The target is a bacterial phage baseplate protein, or possibly one domain of it.

Target sequence: MQGMDRDTGKLLDDREHLLQSIQMILETPLGSRVMRPEFGSELFDLVDAPMNDATNLRIYAATHDALSKWEPRLRTLNVQVEDRKPGEIILIVKAIYQGEEVSIDGIRISRVARA

Starting binder sequence: MSLPEIAEKVIEKFEEDIKNGNADVVQTKEFMKSLKDITKEDNELLDKLVKIAIKYVEFLNEEGEISEKEAKEIIKELKEAKEEIKKERQ

A model of the two together, with the target as the first chain:
């Protein structure tokens, strides 16, 4: 038993917490948080941009900038656009986390309308 | 090869050159020439890519791969080359 007496009996794995943090940073439009309007990324300005190489380079730069500001536990090595379609960007981030190289795939950025 | 893949490879090679002790003023200028070509006339994008390169230099210093003096010299050269490119584009 690993110290689970009072809680729900579940602890988030360090990597699960990291993935949640990355998704939160990248999926939060700049200015959308009242108490921290600088938090988030510029990616929402790019989700509906033309599907070309220049836009993909901007996506690369915007992702790198957001993660370097808001996830200090990562040292981002590169960012690849895995897939793009209208309204959606899918990313792969390669970074060093706790001295080990990691690859975080399937990071989805989309404009989701709630039904 | 896409522009993001080209940018990644150019920056990765520059970082490797620094780690191996092969980066000097000439190689730093060649790196910046590549960034100039990749960013065309987009100064905001140039600023972002140079910021990425500076972060990698700082990382190498924090890991002990290069000295603080070496890191400062490389960062100075990167910033100077960036401003020169921006003046040429006016």
């Amino acid at each position: 038993m690993q110290g689970m007496d009072r809680d729900t009996g579940k602890l988030l794995d360090d990597r699960e917490h990291l993935l949640q943090s990355i998704q939160m940073i990248l999926e939060t439009p700049l200015g959308s948080r009242v108490m921290r309007p600088e938090f988030g990324s510029e990616l929402f300005d790019l989700v509906d941009a033309p599907m070309n190489d220049a836009t993909n380079l901007r996506i690369y730069a915007a992702t790198h900038d957001a993660l370097s500001k808001w996830e200090p536990r990562l040292r981002t090595l590169n960012v690849q656009v895995e897939d793009r379609k209208p309204g959606e960007i899918i990313l792969i981030v390669k970074a060093i986390y706790q001295g080990e190289e990691v690859s975080i795939d399937g990071i989805r950025i989309s404009r989701v309308a709630r039904a | 090869m896409s522009l993001p893949e080209i940018a990644e490879k150019v920056i990765e090679k520059f970082e490797e050159d620094i780690k191996n002790g092969n980066a000097d003023v000439v190689q730093t200028k060649e790196f910046m020439k590549s960034l100039k070509d990749i960013t065309k006339e987009d100064n905001e994008l140039l600023d972002k890519l140079v910021k990425i390169a500076i972060k990698y230099v700082e990382f190498l210093n924090e890991e002990g791969e290069i000295s603080e003096k070496e890191a400062k010299e490389i960062i100075k050269e990167l910033k100077e080359a960036k401003e020169e490119i921006k003046k040429e584009r006016q």

All structures and outcomes below are computational predictions, and none has been checked by experiment.

## Variant 1: E8K/K51D/F59A

The combination E8K/K51D/F59A ranks far lower than the starting design, and no reliable complex is predicted. In the starting binder, Glu8 hydrogen-bonds to target Asn78, Lys51 forms a salt bridge with target Asp65, and Phe59 rests against target Arg75 and Ile96. An aspartate at 51 could repel Asp65, and alanine lacks the ring's packing surface, but the effects cannot be separated.

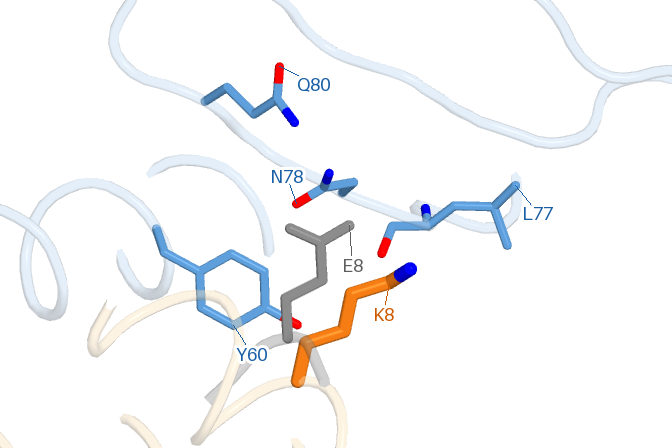
E8K near target Tyr60, Leu77, Asn78 and Gln80, with the old side chain gray, the new one orange and target residues blue. These views use one predicted model apiece and draw its polar contacts as dashes; the text goes by what most predictions agree on, which may be fewer bonds.

## Variant 2: E12Q

E12Q comes out behind the starting design in the prediction. Binder Glu12, in the first helix, has no consistent partner on the target, and the variant's placement is uncertain. The contacts do not explain the loss.

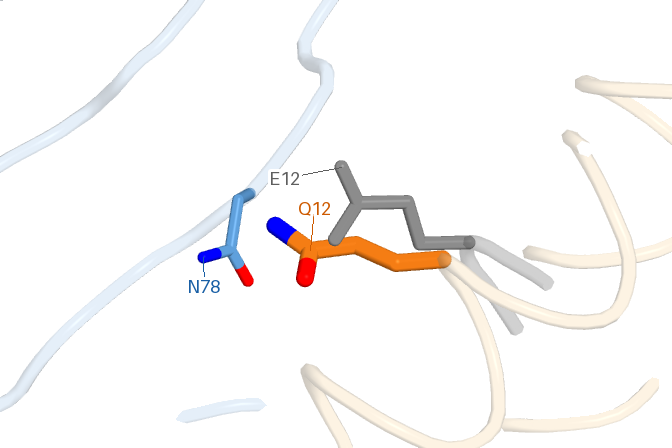
E12Q beside target Asn78.

## Variant 3: E62R

The calculation disfavors E62R. Binder Glu62, in the third helix, forms a salt bridge with target Arg75. Reversing its charge removes that attraction, which may be why this variant finds no dependable position on the target.

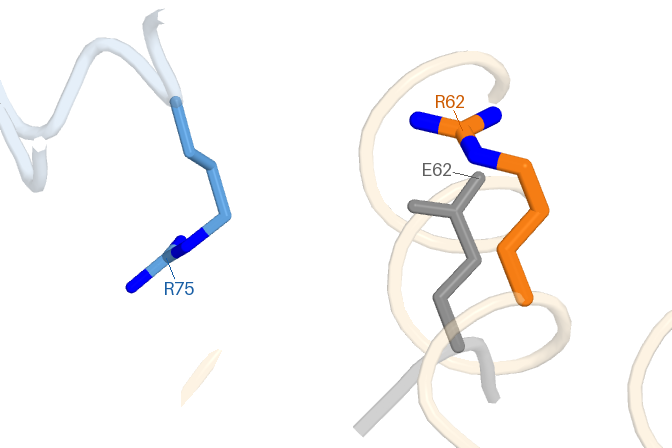
E62R beside target Arg75.

## Variant 4: M1E/L3F/I11H

M1E/L3F/I11H ranks lower than the starting design. Binder Leu3 lies against target Asp53 and Leu57, while Met1 only grazes target Asp53 and Ile11 brushes target Tyr60. Added charge, bulk or polarity could each disturb this end of the interface, but without a trustworthy complex the cause remains open.

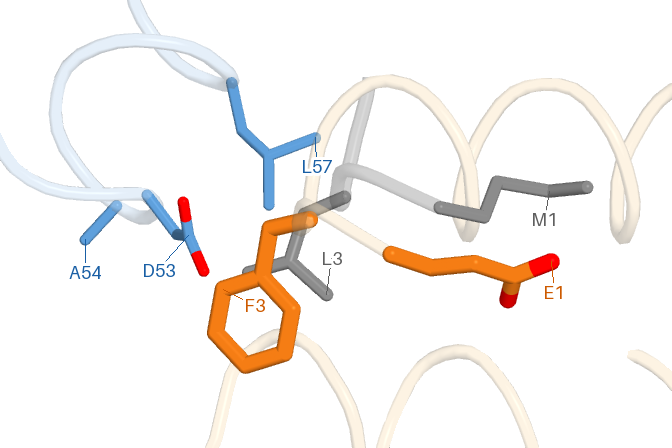
L3F and M1E near target Asp53, Ala54 and Leu57.

## Variant 5: E8L/I52E/E63I

E8L/I52E/E63I is predicted to be severely damaging, and its binding arrangement is unresolved. Leucine cannot keep binder Glu8's hydrogen bond to target Asn78, and binder Glu63 had only a marginal contact with target Arg75. Binder Ile52 lies against target His64, so a glutamate there might bury a charge, a plausible but unisolated cost.

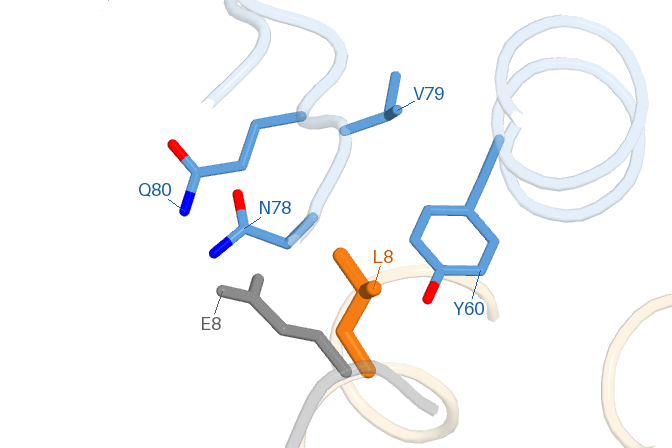
E8L, with the variant laid onto the earlier design's pose, near target Tyr60, Asn78, Val79 and Gln80.

## Variant 6: K48Y

With K48Y, the design falls far behind in the prediction and has no reliable placement. Binder Lys48 forms a salt bridge with target Glu42 and lies across target Ala61. Tyrosine gives up the charge, and its rigid ring may fit poorly where a flexible chain served. The starting design remains the current lead.

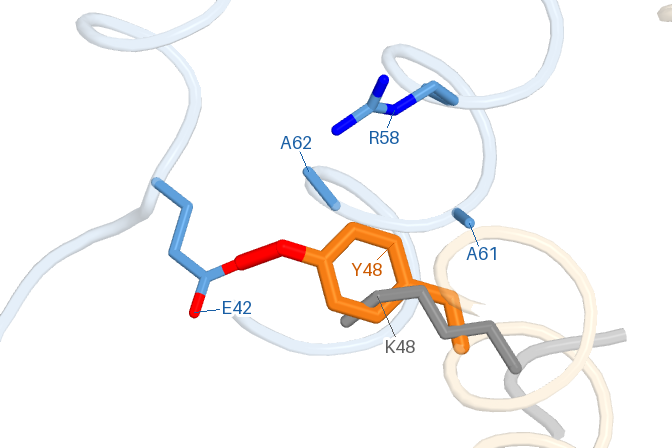
K48Y near target Glu42, Arg58, Ala61 and Ala62.

## Variant 7: P4A/E12Q/E15V

P4A/E12Q/E15V ranks higher than the starting design and becomes the current lead. Binder Pro4 lay against target Asn56 and Leu57, whereas Ala4 meets target Tyr60. The new Gln12 hydrogen-bonds to the backbone of target Leu77, and position 15 still has no lasting contact.

Binder Glu8 switches its hydrogen bond from target Asn78 to Tyr60, and binder Leu3 loses its backbone hydrogen bond to target Asp53, suggesting that the first helix settles differently. Since E12Q was disfavored alone, the gain appears to need at least one of the accompanying changes.

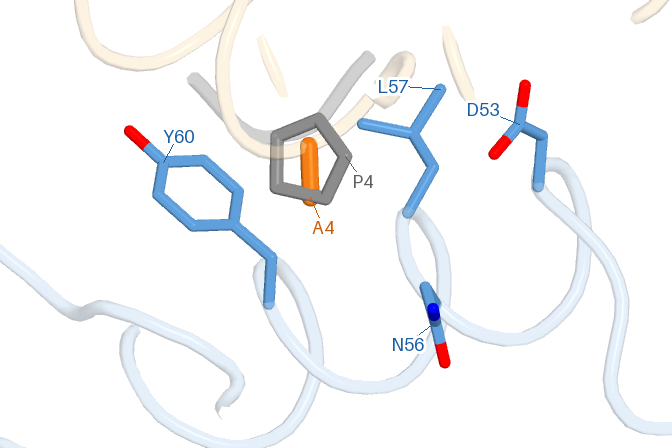
P4A near target Asp53, Asn56, Leu57 and Tyr60.

## Variant 8: E8V

E8V comes out behind the current lead. Valine keeps binder position 8 in contact with target Tyr60 and Asn78 but cannot make the glutamate's hydrogen bond to Tyr60. Farther away, binder Glu44 loses its salt bridge with target Arg58. The result suggests that position 8 benefits from a polar group as well as from packing.

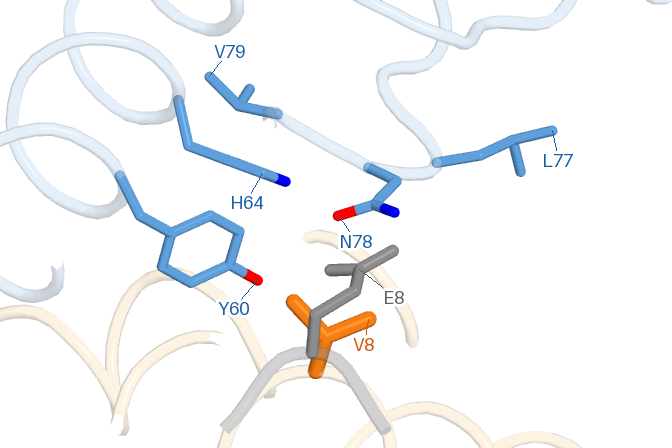
E8V among target Tyr60, His64, Leu77, Asn78 and Val79.

## Variant 9: Y56D

The calculation favors Y56D, which is carried into the current lead. Binder Tyr56 lay against target His64 and Thr76 and hydrogen-bonded to the backbone of target Leu77. The shorter Asp56 instead hydrogen-bonds to His64 and forms a salt bridge with target Arg75. A carboxylate suits these neighbors, and the pairing probably outweighs the lost aromatic surface.

In the first helix, Gln12 now rests against target Leu77, and Glu8 moves its hydrogen bond from target Tyr60 back to Asn78.

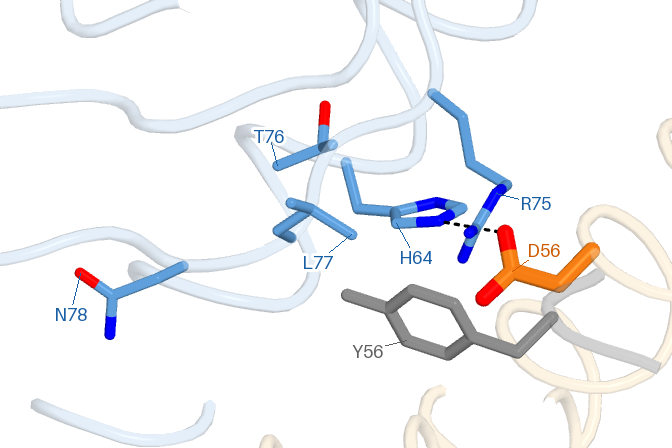
Y56D among target His64, Arg75, Thr76, Leu77 and Asn78.

## Variant 10: A4F

A4F ranks far lower than the current lead. Binder Ala4 by now sits against target Asn56 and Leu57, and phenylalanine extends that contact to target Tyr60. Although binder Leu3 regains its backbone hydrogen bond to target Asp53, it loses contact with Leu57, and binder Leu49 parts from Tyr60. The large ring seems to displace better packing by its neighbors.

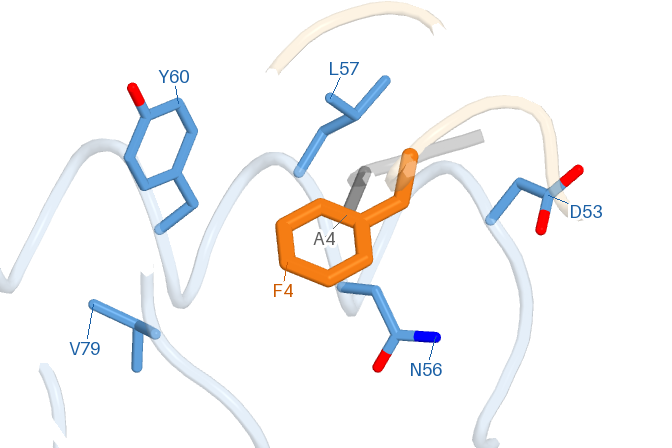
A4F among target Asp53, Asn56, Leu57, Tyr60 and Val79.

## Variant 11: F59T

F59T is predicted to be damaging. In the current lead, binder Phe59 covers target Arg73, Leu74 and Arg75, where a loop runs into a strand. Threonine only skims target Pro72, probably being too short to cover this surface. Binder Val15 gains contact with Arg75, but binder Lys19 also approaches it, bringing positive charges together.

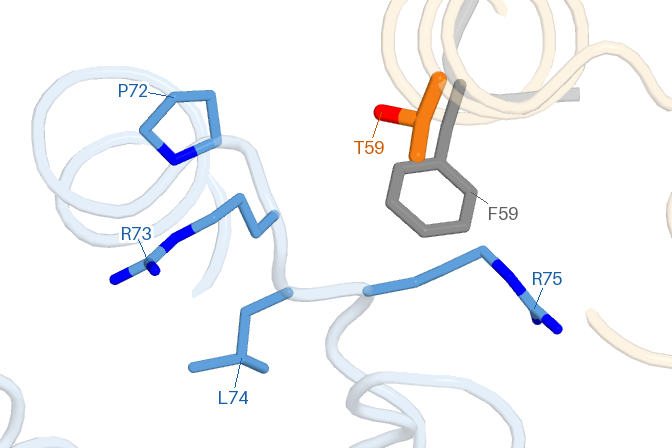
F59T beside target Pro72, Arg73, Leu74 and Arg75.

## Variant 12: F59L

F59L also comes out behind in the prediction. Binder Leu59 reaches target Pro72 and Arg75 but gives up the phenylalanine's contacts with target Arg73 and Leu74, and binder Lys19 again nears Arg75. Hydrophobicity alone appears insufficient, so the broad, flat face of the ring may be what matters.

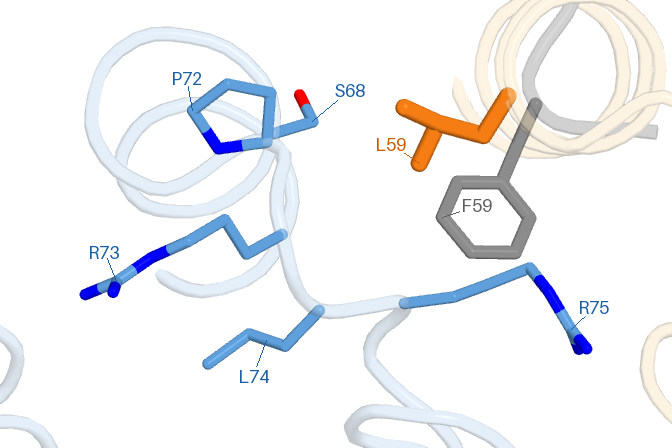
F59L beside target Ser68, Pro72, Arg73, Leu74 and Arg75.

## Variant 13: L3H/I11V/Q12I

The calculation strongly disfavors L3H/I11V/Q12I and yields no credible complex. In the current lead, binder Leu3 meets target Asp53 and Leu57, Ile11 meets target Tyr60, and Gln12 hydrogen-bonds to target Arg75. The changes make position 3 more polar, shorten 11 and remove the amide at 12. Any of these could loosen the first helix's hold.

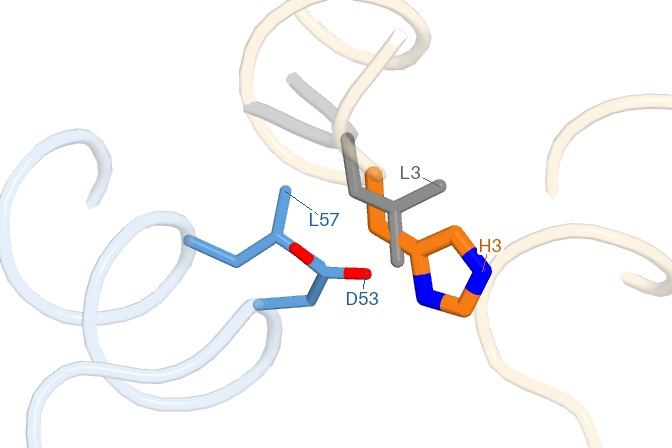
L3H near target Asp53 and Leu57.

## Variant 14: F59D

F59D ranks lower than the current lead. An acid might seem well suited to target Arg73 and Arg75, but binder Asp59 forms no salt bridge and makes only glancing contact with target Leu74. Binder Lys19 once more approaches Arg75. As with threonine and leucine, losing the ring's coverage is the likely cost.

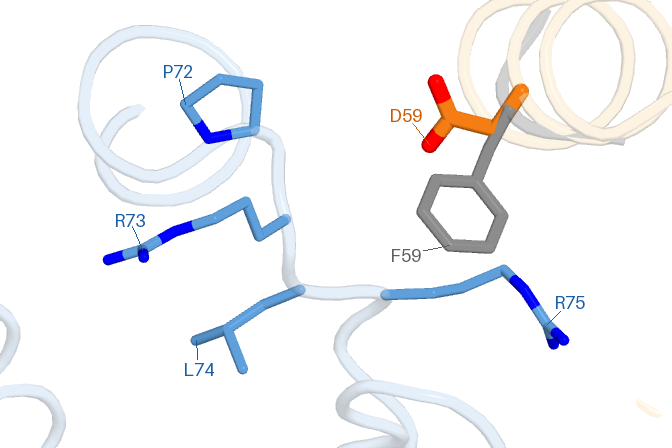
F59D beside target Pro72, Arg73, Leu74 and Arg75.

## Variant 15: E8S

E8S is predicted to be advantageous and joins the current lead. Binder Glu8 hydrogen-bonded to target Asn78 and the backbone of target Val79. Ser8 stays against target Tyr60 and bonds to the backbone of target Leu77 instead. Elsewhere, binder Glu5 gains a hydrogen bond to target Gln80, Val15 meets target Arg75, and Leu45 meets target Arg58.

A small hydroxyl side chain may let the helix settle against the target strand while preserving the hydrogen bonding that valine could not offer.

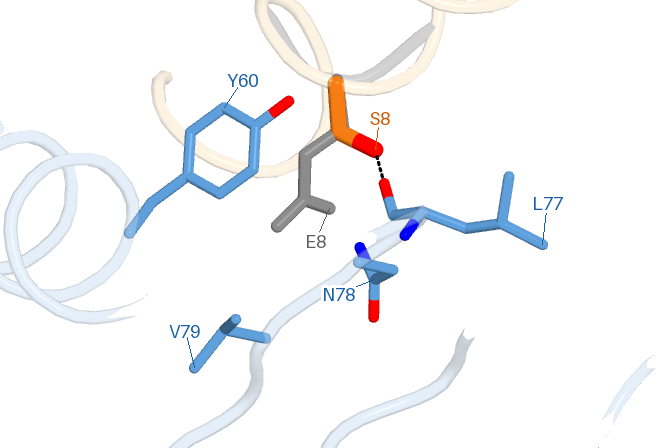
E8S among target Tyr60, Leu77, Asn78 and Val79.

## Variant 16: A4F/V15K/F59I

A4F/V15K/F59I comes out far behind the current lead, with no dependable binding arrangement. A4F was already very costly alone, and isoleucine removes the binder's ring from target Arg73, Leu74 and Arg75. Binder Val15 also touches Arg75, so a lysine there could add repulsion, although its share of the loss is unknown.

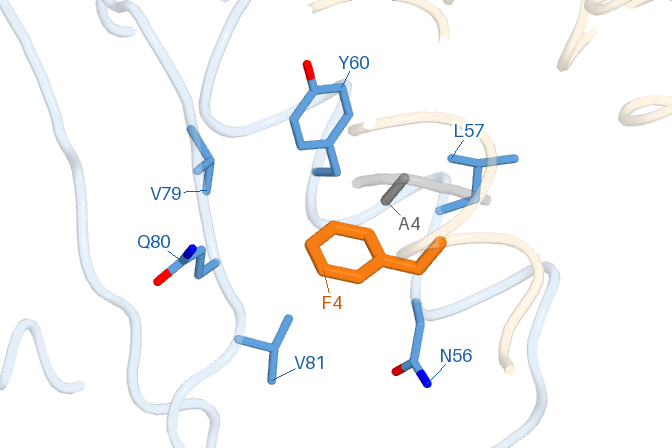
A4F among target Asn56, Leu57, Tyr60, Val79, Gln80 and Val81.

## Variant 17: E62R/E63Q/E73K

E62R/E63Q/E73K ranks higher and becomes the current lead. None of these binder glutamates had a persistent target contact. Arg62 now hydrogen-bonds to the backbone of target Pro72, while Gln63 and Lys73 remain without steady partners. Binder Asp56 recovers its salt bridge with target Arg75, and binder Gln12 moves its hydrogen bond from Arg75 to the backbone of target Leu77.

E62R was disfavored in the starting design, where Glu62 paired with Arg75. Here it has no such pairing to break, which may explain the difference, though the gain cannot be assigned to one change.

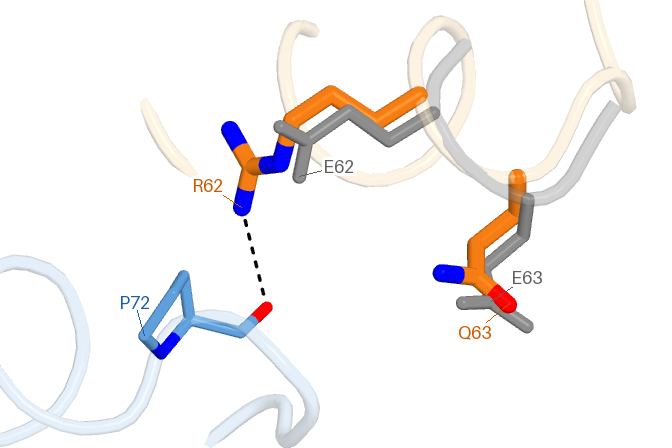
E62R and E63Q near target Pro72.

## What the target favors

Variant 17 is the best design overall. It carries P4A/E8S/E12Q/E15V/Y56D/E62R/E63Q/E73K, ranks far higher than the starting design and has a confidently predicted interface.

Final binder sequence: MSLAEIASKVIQKFVEDIKNGNADVVQTKEFMKSLKDITKEDNELLDKLVKIAIKDVEFLNRQGEISEKEAKKIIKELKEAKEEIKKERQ

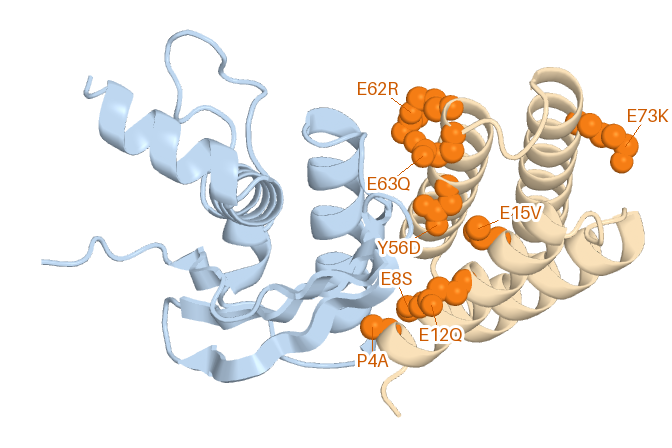
The final complex, with the target pale blue, the binder pale orange and side chains that differ from the start as orange spheres.

The predictions favor a binder whose first and third helices carry the interface. Nonpolar side chains at binder positions 3, 11, 38, 45, 49 and 52 cover the target helix around Leu57, Tyr60, Ala61 and His64, with a small residue at 4. Along the target strand, serine at binder position 8 and glutamine at 12 hydrogen-bond to the Leu77 backbone, although the glutamine was favored only in combination.

Around target Arg75, the calculations prefer aspartate at binder position 56, which also bonds to target His64, and phenylalanine at 59. Binder Arg62 can then reach the backbone of target Pro72. Further charge pairs join binder Asp42 and Glu44 to target Arg58, and binder Lys51 to target Asp65, though none was probed by a single change.

The predictions argue against a bulky ring at binder position 4, a purely nonpolar side chain at 8, tyrosine in place of Lys48, smaller residues in place of Phe59, and reversing the charge at 62 while it still pairs with target Arg75.